Researcher: The target is the ribosomal silencing factor RsfS from Ichthyocystis: MDDLLHQLIINTLETHKAQDVVFLDTSSFSTIFDSMIVASVGNPRHVQALGRYLVEALRKDKYQIVGVEGEGDGNWILIDAGVTIIHIMLTEVREYYAIEELWNKSPGSSRK

The starting minibinder is: MDKEQVKRYADLIKYLYQSKFRSLSRTVLIEAAIEEIEEYLEDNDDDDEDVDEFKKLIKEVREAEQ

Computed backbone of the complex, before any changes:
């Protein structure tokens, strides 16, 4: 089930020209959701359009959508599909916050 | 991790804390960013206004989440 959900999300984002689509396994940091998918695009209208396309694709295939947040400003949209959270961000916003780097440091890594 | 990255994580916490996001992923992101800042602070607990601001931010967020 989760693999099909991930494939639908990634395929939808790539079909609609999202850049640098990244899958993050977050199960080691949370018991609430298992994964994040992060994607970026170059302008706010494209962020908003991707959000709508993804919601439509999830609904068409009857996946639950817990919530959709951030639609109005075009900087960062969060789509909560329960076990997977999708972040659609302007490229510059994604580069600044670098949220995927939070997962590159597993517990017990040698960072000081 | 250098101080510039820690400032960006602090900015992330502030953004998420003030945002309209209500998903539980907001909490997970905030907690992950706090853990990175705390790790920085273990090695860099100098008399520094940035360090003091990091500590204040973490305290405020954690008290609000209790």
């Amino acid at each position: 089930m989760d693999d099909l959900l991930h494939q639908l999300i990634i395929n939808t984002l790539e079909t609609h020209k999202a850049q640098d689509v990244v899958f993050l396994d977050t199960s080691s940091f949370s018991t609430i959701f298992d994964s994040m998918i992060v994607a970026s695009v170059g302008n706010p209208r494209h962020v908003q359009a991707l959000g709508r396309y993804l919601v439509e694709a999830l609904r068409k295939d009857k996946y639950q959508i817990v919530g959709v947040e951030g639609e109005g400003d075009g900087n960062w949209i969060l789509i909560d599909a329960g076990v997977t959270i999708i972040h659609i961000m302007l490229t510059e916003v994604r580069e600044y916050y670098a949220i995927e780097e939070l997962w590159n440091k597993s517990p017990g890594s040698s960072r000081k | 991790m250098d101080k510039e990255q820690v400032k960006r994580y602090a900015d992330l916490i502030k953004y998420l804390y003030q945002s309209k996001f209500r998903s539980l992923s907001r909490t997970v992101l905030i907690e992950a960013a706090i853990e990175e800042i705390e790790e920085y602070l273990e090695d860099n607990d100098d008399d520094d206004e940035d360090v003091d601001e990091f500590k204040k931010l973490i305290k405020e967020v954690r008290e609000a989440e209790q």

Modeller: However plausible they look, all the structures and binding effects here are computed, not measured.

Researcher: True or false: L12→Q is predicted to cost the binder some of its binding.

Modeller: True, predicted binding is lost. L12, in the binder's first helix, nestles against the target's W76, Y97 and I99. With glutamine, the complex cannot be placed reliably. A polar amide probably suits this greasy patch poorly, since it gives up water without finding hydrogen-bond partners.

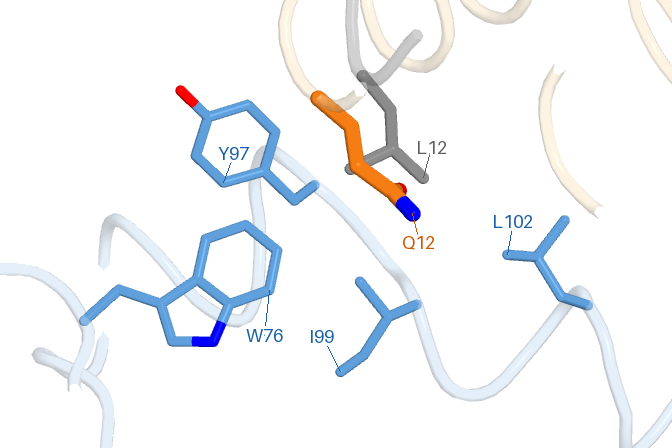
L12→Q beside the target's W76, Y97, I99 and L102, with the old side chain gray, the new one orange and target residues blue. In every panel, a dashed line is a polar contact in that particular model; the description keeps to bonds found in a majority of the models.

Researcher: Is Y9→H an upgrade?

Modeller: No, more of a predicted sidegrade, so the reference stays. Tyrosine, also in the first helix, rests on the target's L102, which histidine only grazes. The salt bridge from binder E36 to target K105 disappears too, suggesting that neither contact matters much.

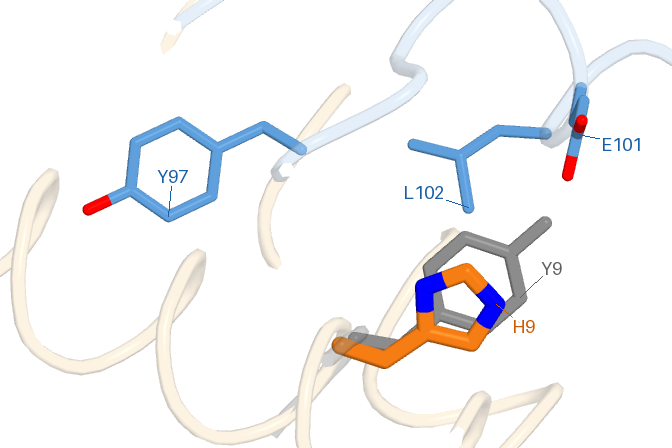
Y9→H near the target's Y97, E101 and L102.

Researcher: Does E36→D with D43→E give the target a stronger partner than the reference?

Modeller: No, an equivalent one in the predictions, and neither change is kept. Both are in the binder's second helix. The shorter aspartate loses the salt bridge to target K105 and merely brushes K105 and L102. Position 43 has no lasting target contact either way.

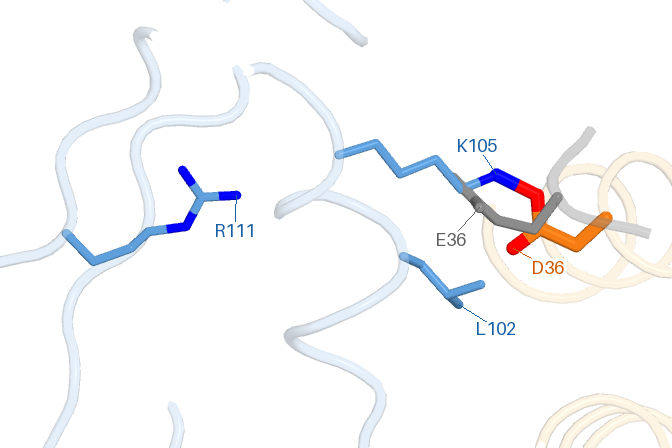
E36→D near the target's L102, K105 and R111.

Researcher: Hypothetically, would F21→M with D43→S make binding worse or better?

Modeller: Neither, as modelled, so the reference stands. F21, in the loop between the binder's helices, lies against the target's E69, W76 and L78. Methionine misses L78, and binder S23 loses its contacts with target L78 and D80. New contacts from the second helix to target R111, including a salt bridge, may compensate. Position 43 still has no steady partner.

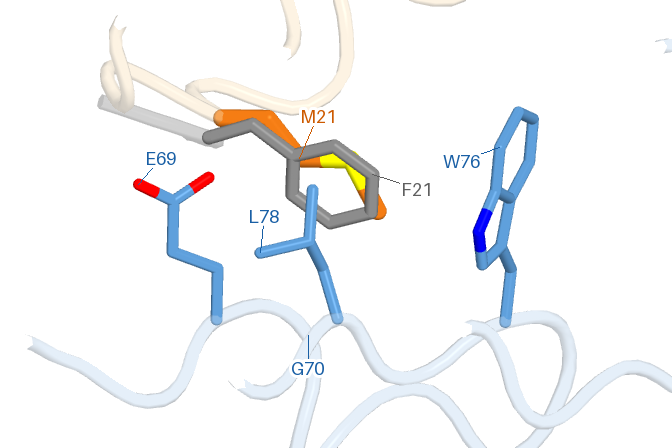
F21→M beside the target's E69, G70, W76 and L78.

Researcher: True or false: L29→Q with A33→G is expected to weaken binding.

Modeller: True, it is predicted to weaken, and no dependable binding arrangement emerges. In the second helix, L29 sits among the target's M36, W76, I99 and W103, while A33 hardly reaches target L102. Glutamine brings polarity to a hydrophobic pocket and glycine tends to loosen helices, so either could be responsible.

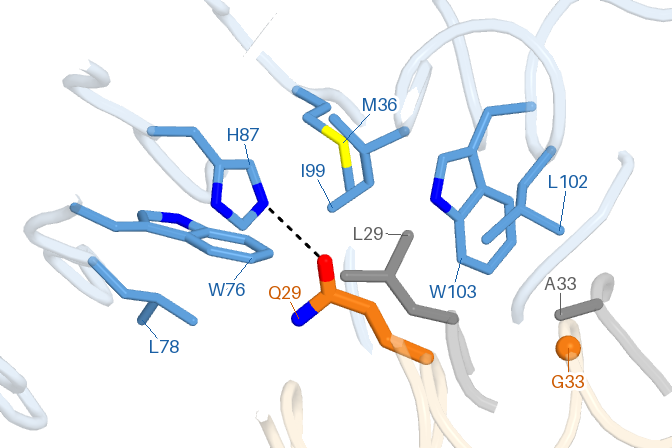
L29→Q and A33→G near the target's M36, W76, I99, L102 and W103.

Researcher: Is F21→W an upgrade?

Modeller: Yes, a large predicted upgrade, and this mutant becomes the reference. Tryptophan keeps phenylalanine's contacts with the target's E69, W76 and L78 and extends to G70, while binder S23 settles against target D80. The broader ring probably covers this surface more fully, with glycine's lack of a side chain leaving it room.

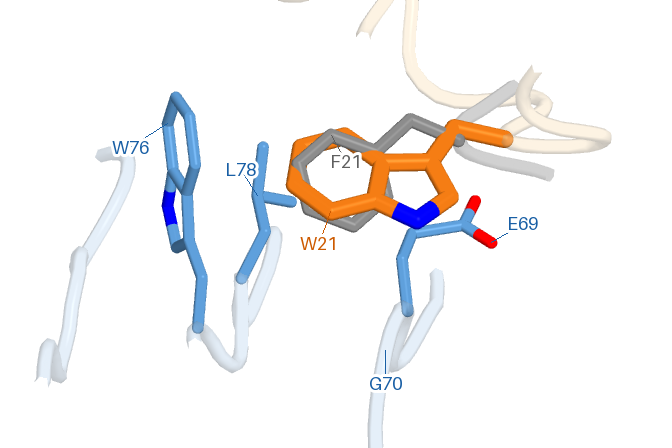
F21→W beside the target's E69, G70, W76 and L78.

Researcher: Does D11→P with R22→Y give the target a stronger partner?

Modeller: No, a far weaker one by prediction. Binder D11 hydrogen-bonds to target Y96, whereas proline only leans on it and may also distort the first helix. In the binder's loop, position 22 keeps its backbone hydrogen bond to target E69. That makes proline the likelier cause, though the changes are not separated.

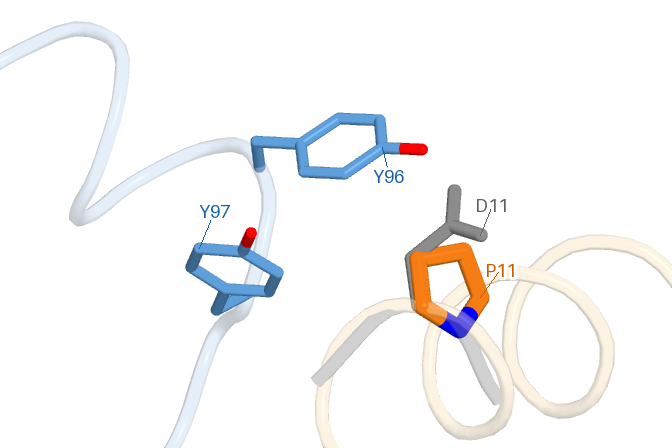
D11→P beside the target's Y96 and Y97.

Researcher: Would Y15→F with E36→N make binding worse or better?

Modeller: Better, as modelled, and both join W21 in the reference. Y15, in the first helix, touches the target's W76 and Y97; phenylalanine drops the hydroxyl and stays on W76. In the outgoing reference, E36 only skims target L102, but asparagine hydrogen-bonds to its backbone. An amide can donate to a carbonyl where a carboxylate cannot, which may help, though either change could supply the gain.

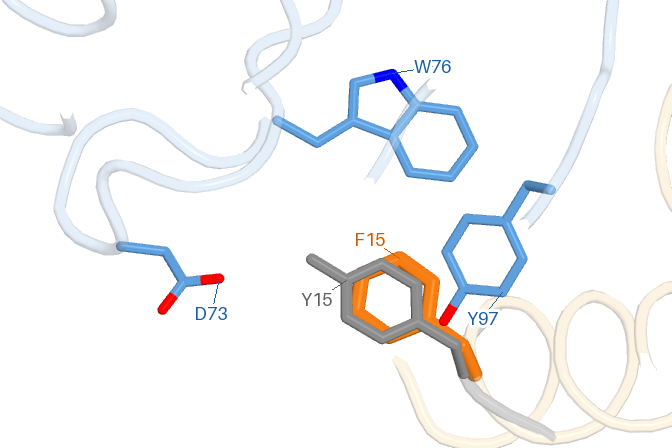
Y15→F near the target's D73, W76 and Y97.

Researcher: True or false: L12→F is predicted to cost binding.

Modeller: True, a great deal of predicted binding goes. Leucine here meets the target's W76, Y97, I99 and L102, and phenylalanine misses L102. Although binder L29 gains target W103, binder L16, W21 and S23 lose their contacts with target W76, G70 and D80, respectively. The bulkier ring seems to nudge its neighbours out of place.

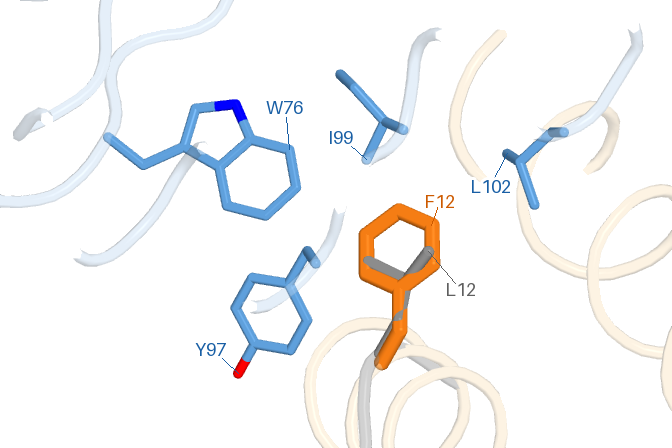
L12→F among the target's W76, Y97, I99 and L102.

Researcher: Is W21→L with A33→W an upgrade?

Modeller: No, a severe predicted downgrade, with no trustworthy placement of the binder. Leucine is probably too small to replace tryptophan across the target's E69, G70, W76 and L78. Tryptophan at binder position 33 may also be too large where alanine just reaches target L102. Their shares of the loss are unknown.

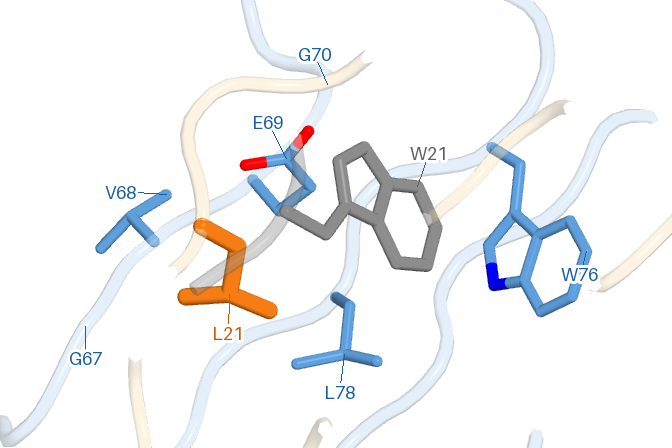
W21→L near the target's E69, G70, W76 and L78.

Researcher: Does L16→M with K20→E give the target a stronger partner?

Modeller: No, a weaker one in the predictions. Methionine in the first helix touches target W76 as leucine does, and loop position 20 remains at the fringe of target E69. The contacts leave the loss unexplained, although swapping a positive charge for a negative one near E69 could cause repulsion.

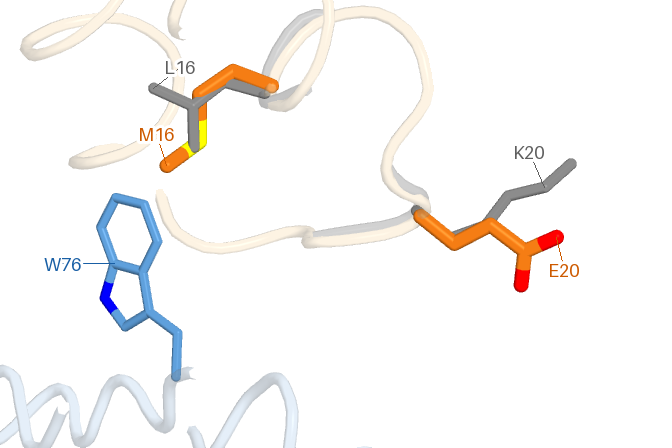
L16→M and K20→E, with the target's W76.

Researcher: Would R8→M with E39→Q make binding worse or better?

Modeller: Worse, as computed. Methionine in the first helix rests against target Y96 just as arginine does. In the second helix, glutamine loses glutamate's faint contact with target K105. Both changes remove a charge, which may matter, but the contacts offer no clear cause.

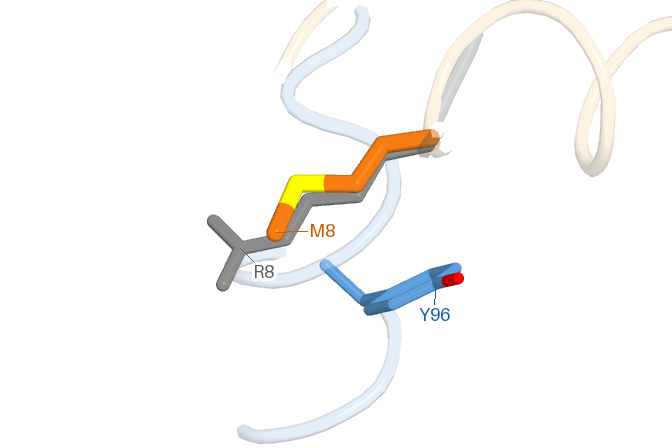
R8→M beside the target's Y96.

Researcher: True or false: R8→L with S25→M is expected to cost binding.

Modeller: True, predicted binding falls. Leucine still touches target Y96. Serine, early in the second helix, lies against the target's F33 and I85, and methionine also reaches M36 and L78. Binder F15 gains target Y97, but binder W21 slips off target G70. The longer side chain may crowd the loop, or losing arginine may hurt, since both mutants without R8 fare worse.

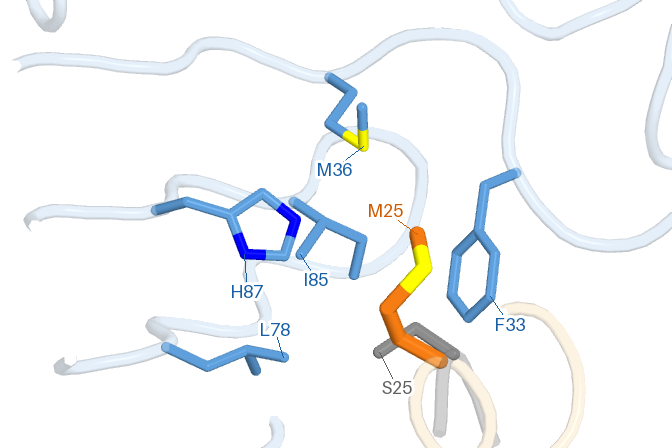
S25→M among the target's F33, M36, L78 and I85.

Researcher: Is Y9→L an upgrade?

Modeller: No, a predicted sidegrade, and it is not adopted. Leucine trades tyrosine's contact with target L102 for glancing touches on Y97 and L102. As with histidine, the result suggests that tyrosine's ring contributes little here.

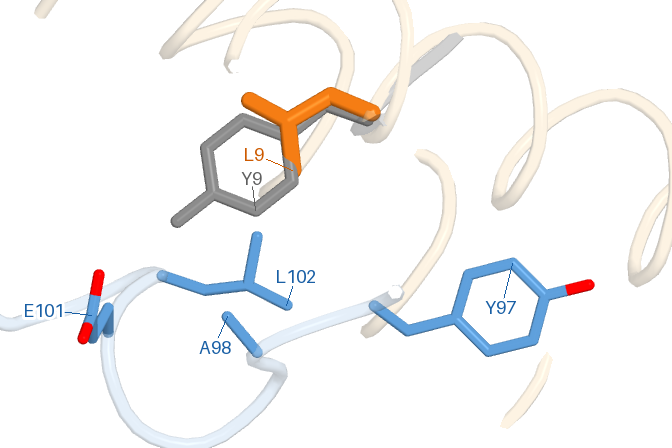
Y9→L near the target's Y97, A98, E101 and L102.

Researcher: Does V6→A with Y9→K give the target a stronger partner?

Modeller: Yes, a stronger one by prediction, and both changes enter the reference. Lysine keeps the contact with target L102 and adds a hydrogen bond to the backbone of target Y97, while binder N36 now also rests on L102. A long carbon chain tipped with a donor plausibly suits this spot. Binder position 6 has no steady target contact with either residue, but an indirect benefit from alanine remains possible.

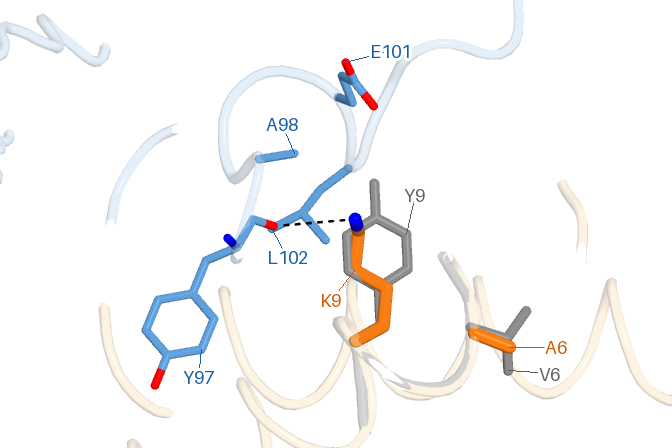
Y9→K and V6→A, with the target's Y97, A98, E101 and L102.

Researcher: Would L12→V with N36→R make binding worse or better?

Modeller: Worse, as modelled. Valine keeps the target's W76 and Y97 but falls short of I99 and L102. Arginine retains asparagine's contacts with target L102 and adds a hydrogen bond to the backbone of N104. Binder K9 exchanges its bond to target Y97 for a salt bridge with E101, and binder V28 gains target S30 and W103. An underfilled patch at position 12 may outweigh these additions, though valine is not tested alone.

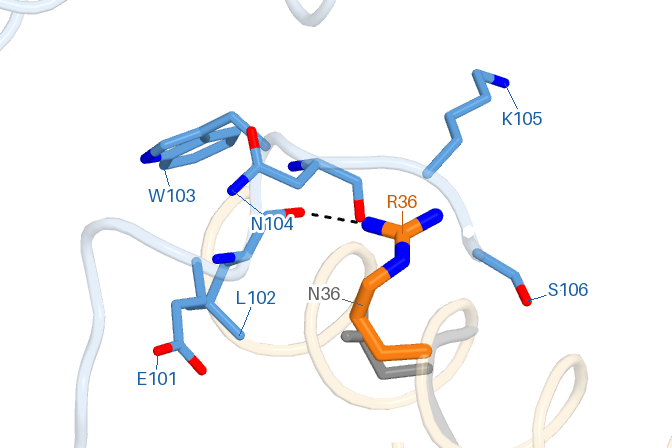
N36→R near the target's E101, L102, W103, N104 and K105.

Researcher: True or false: D11→Y with A33→Y is predicted to cost binding.

Modeller: True, the predicted loss is large, and the binder's position becomes uncertain. Tyrosine replaces the aspartate that hydrogen-bonds to target Y96, and another ring replaces the small alanine near target L102. A lost bond or crowding could explain it, but neither is established.

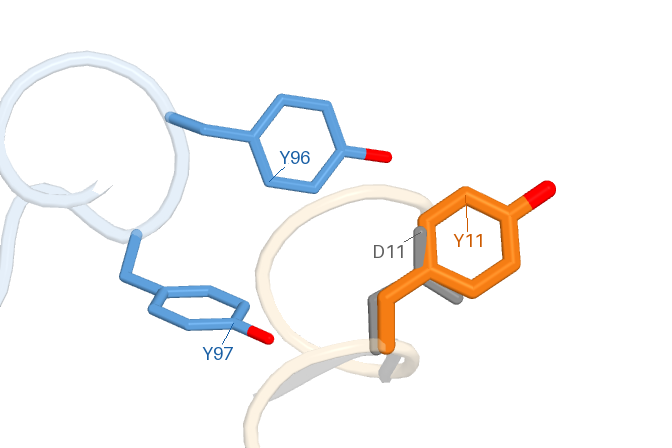
D11→Y laid onto the earlier design's pose, beside the target's Y96 and Y97.

Researcher: Is E39→D an upgrade?

Modeller: No, a sidegrade in the predictions, so E39 stays. In this reference it forms a salt bridge with target K105, while the shorter aspartate holds no steady contact. That bridge appears dispensable.

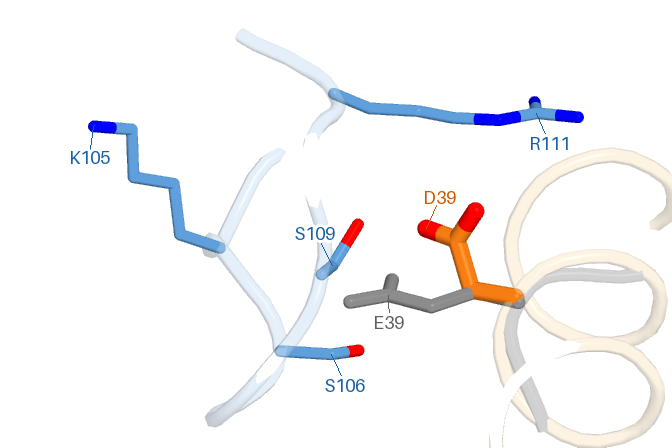
E39→D near the target's K105, S106, S109 and R111.

Researcher: Which design is best overall?

Modeller: The one carrying V6→A, Y9→K, Y15→F, F21→W and E36→N. It is predicted to bind far better than the start, with a confidently modelled interface. Its sequence is: MDKEQAKRKADLIKFLYQSKWRSLSRTVLIEAAIENIEEYLEDNDDDDEDVDEFKKLIKEVREAEQ

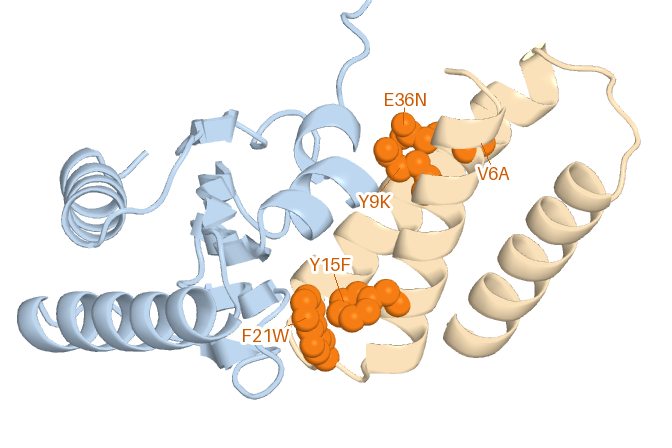
The whole final complex, with the target pale blue, the binder pale orange and side chains that differ from the start as orange spheres.

Researcher: What does this target want from a binder?

Modeller: The predictions favor well-fitted hydrophobic side chains around the target's W76. The clearest preferences are tryptophan at binder position 21, reaching across to target G70 and L78, and leucine at 12, against target Y97, I99 and L102. Binder F15 and L16 complete that cluster, while L24, S25, V28 and A32 cover the target's I32, F33, I85, L102 and W103.

Around these contacts, the favored design makes hydrogen bonds. Binder K9 and N36 reach the target's backbone at Y97 and L102, D11 bonds to target Y96, and the binder's loop holds target E69 and D80. The evidence for those side chains comes from paired changes or from the modelled structure alone. Salt bridges to target K105 seem optional.

The predictions argue against a polar or bulkier residue at binder position 12, and probably a smaller one. More tentatively, because the changes come in pairs, they discourage replacing R8 or D11, putting leucine at 21, enlarging S25, making L29 polar, or putting glycine or a large ring at 33.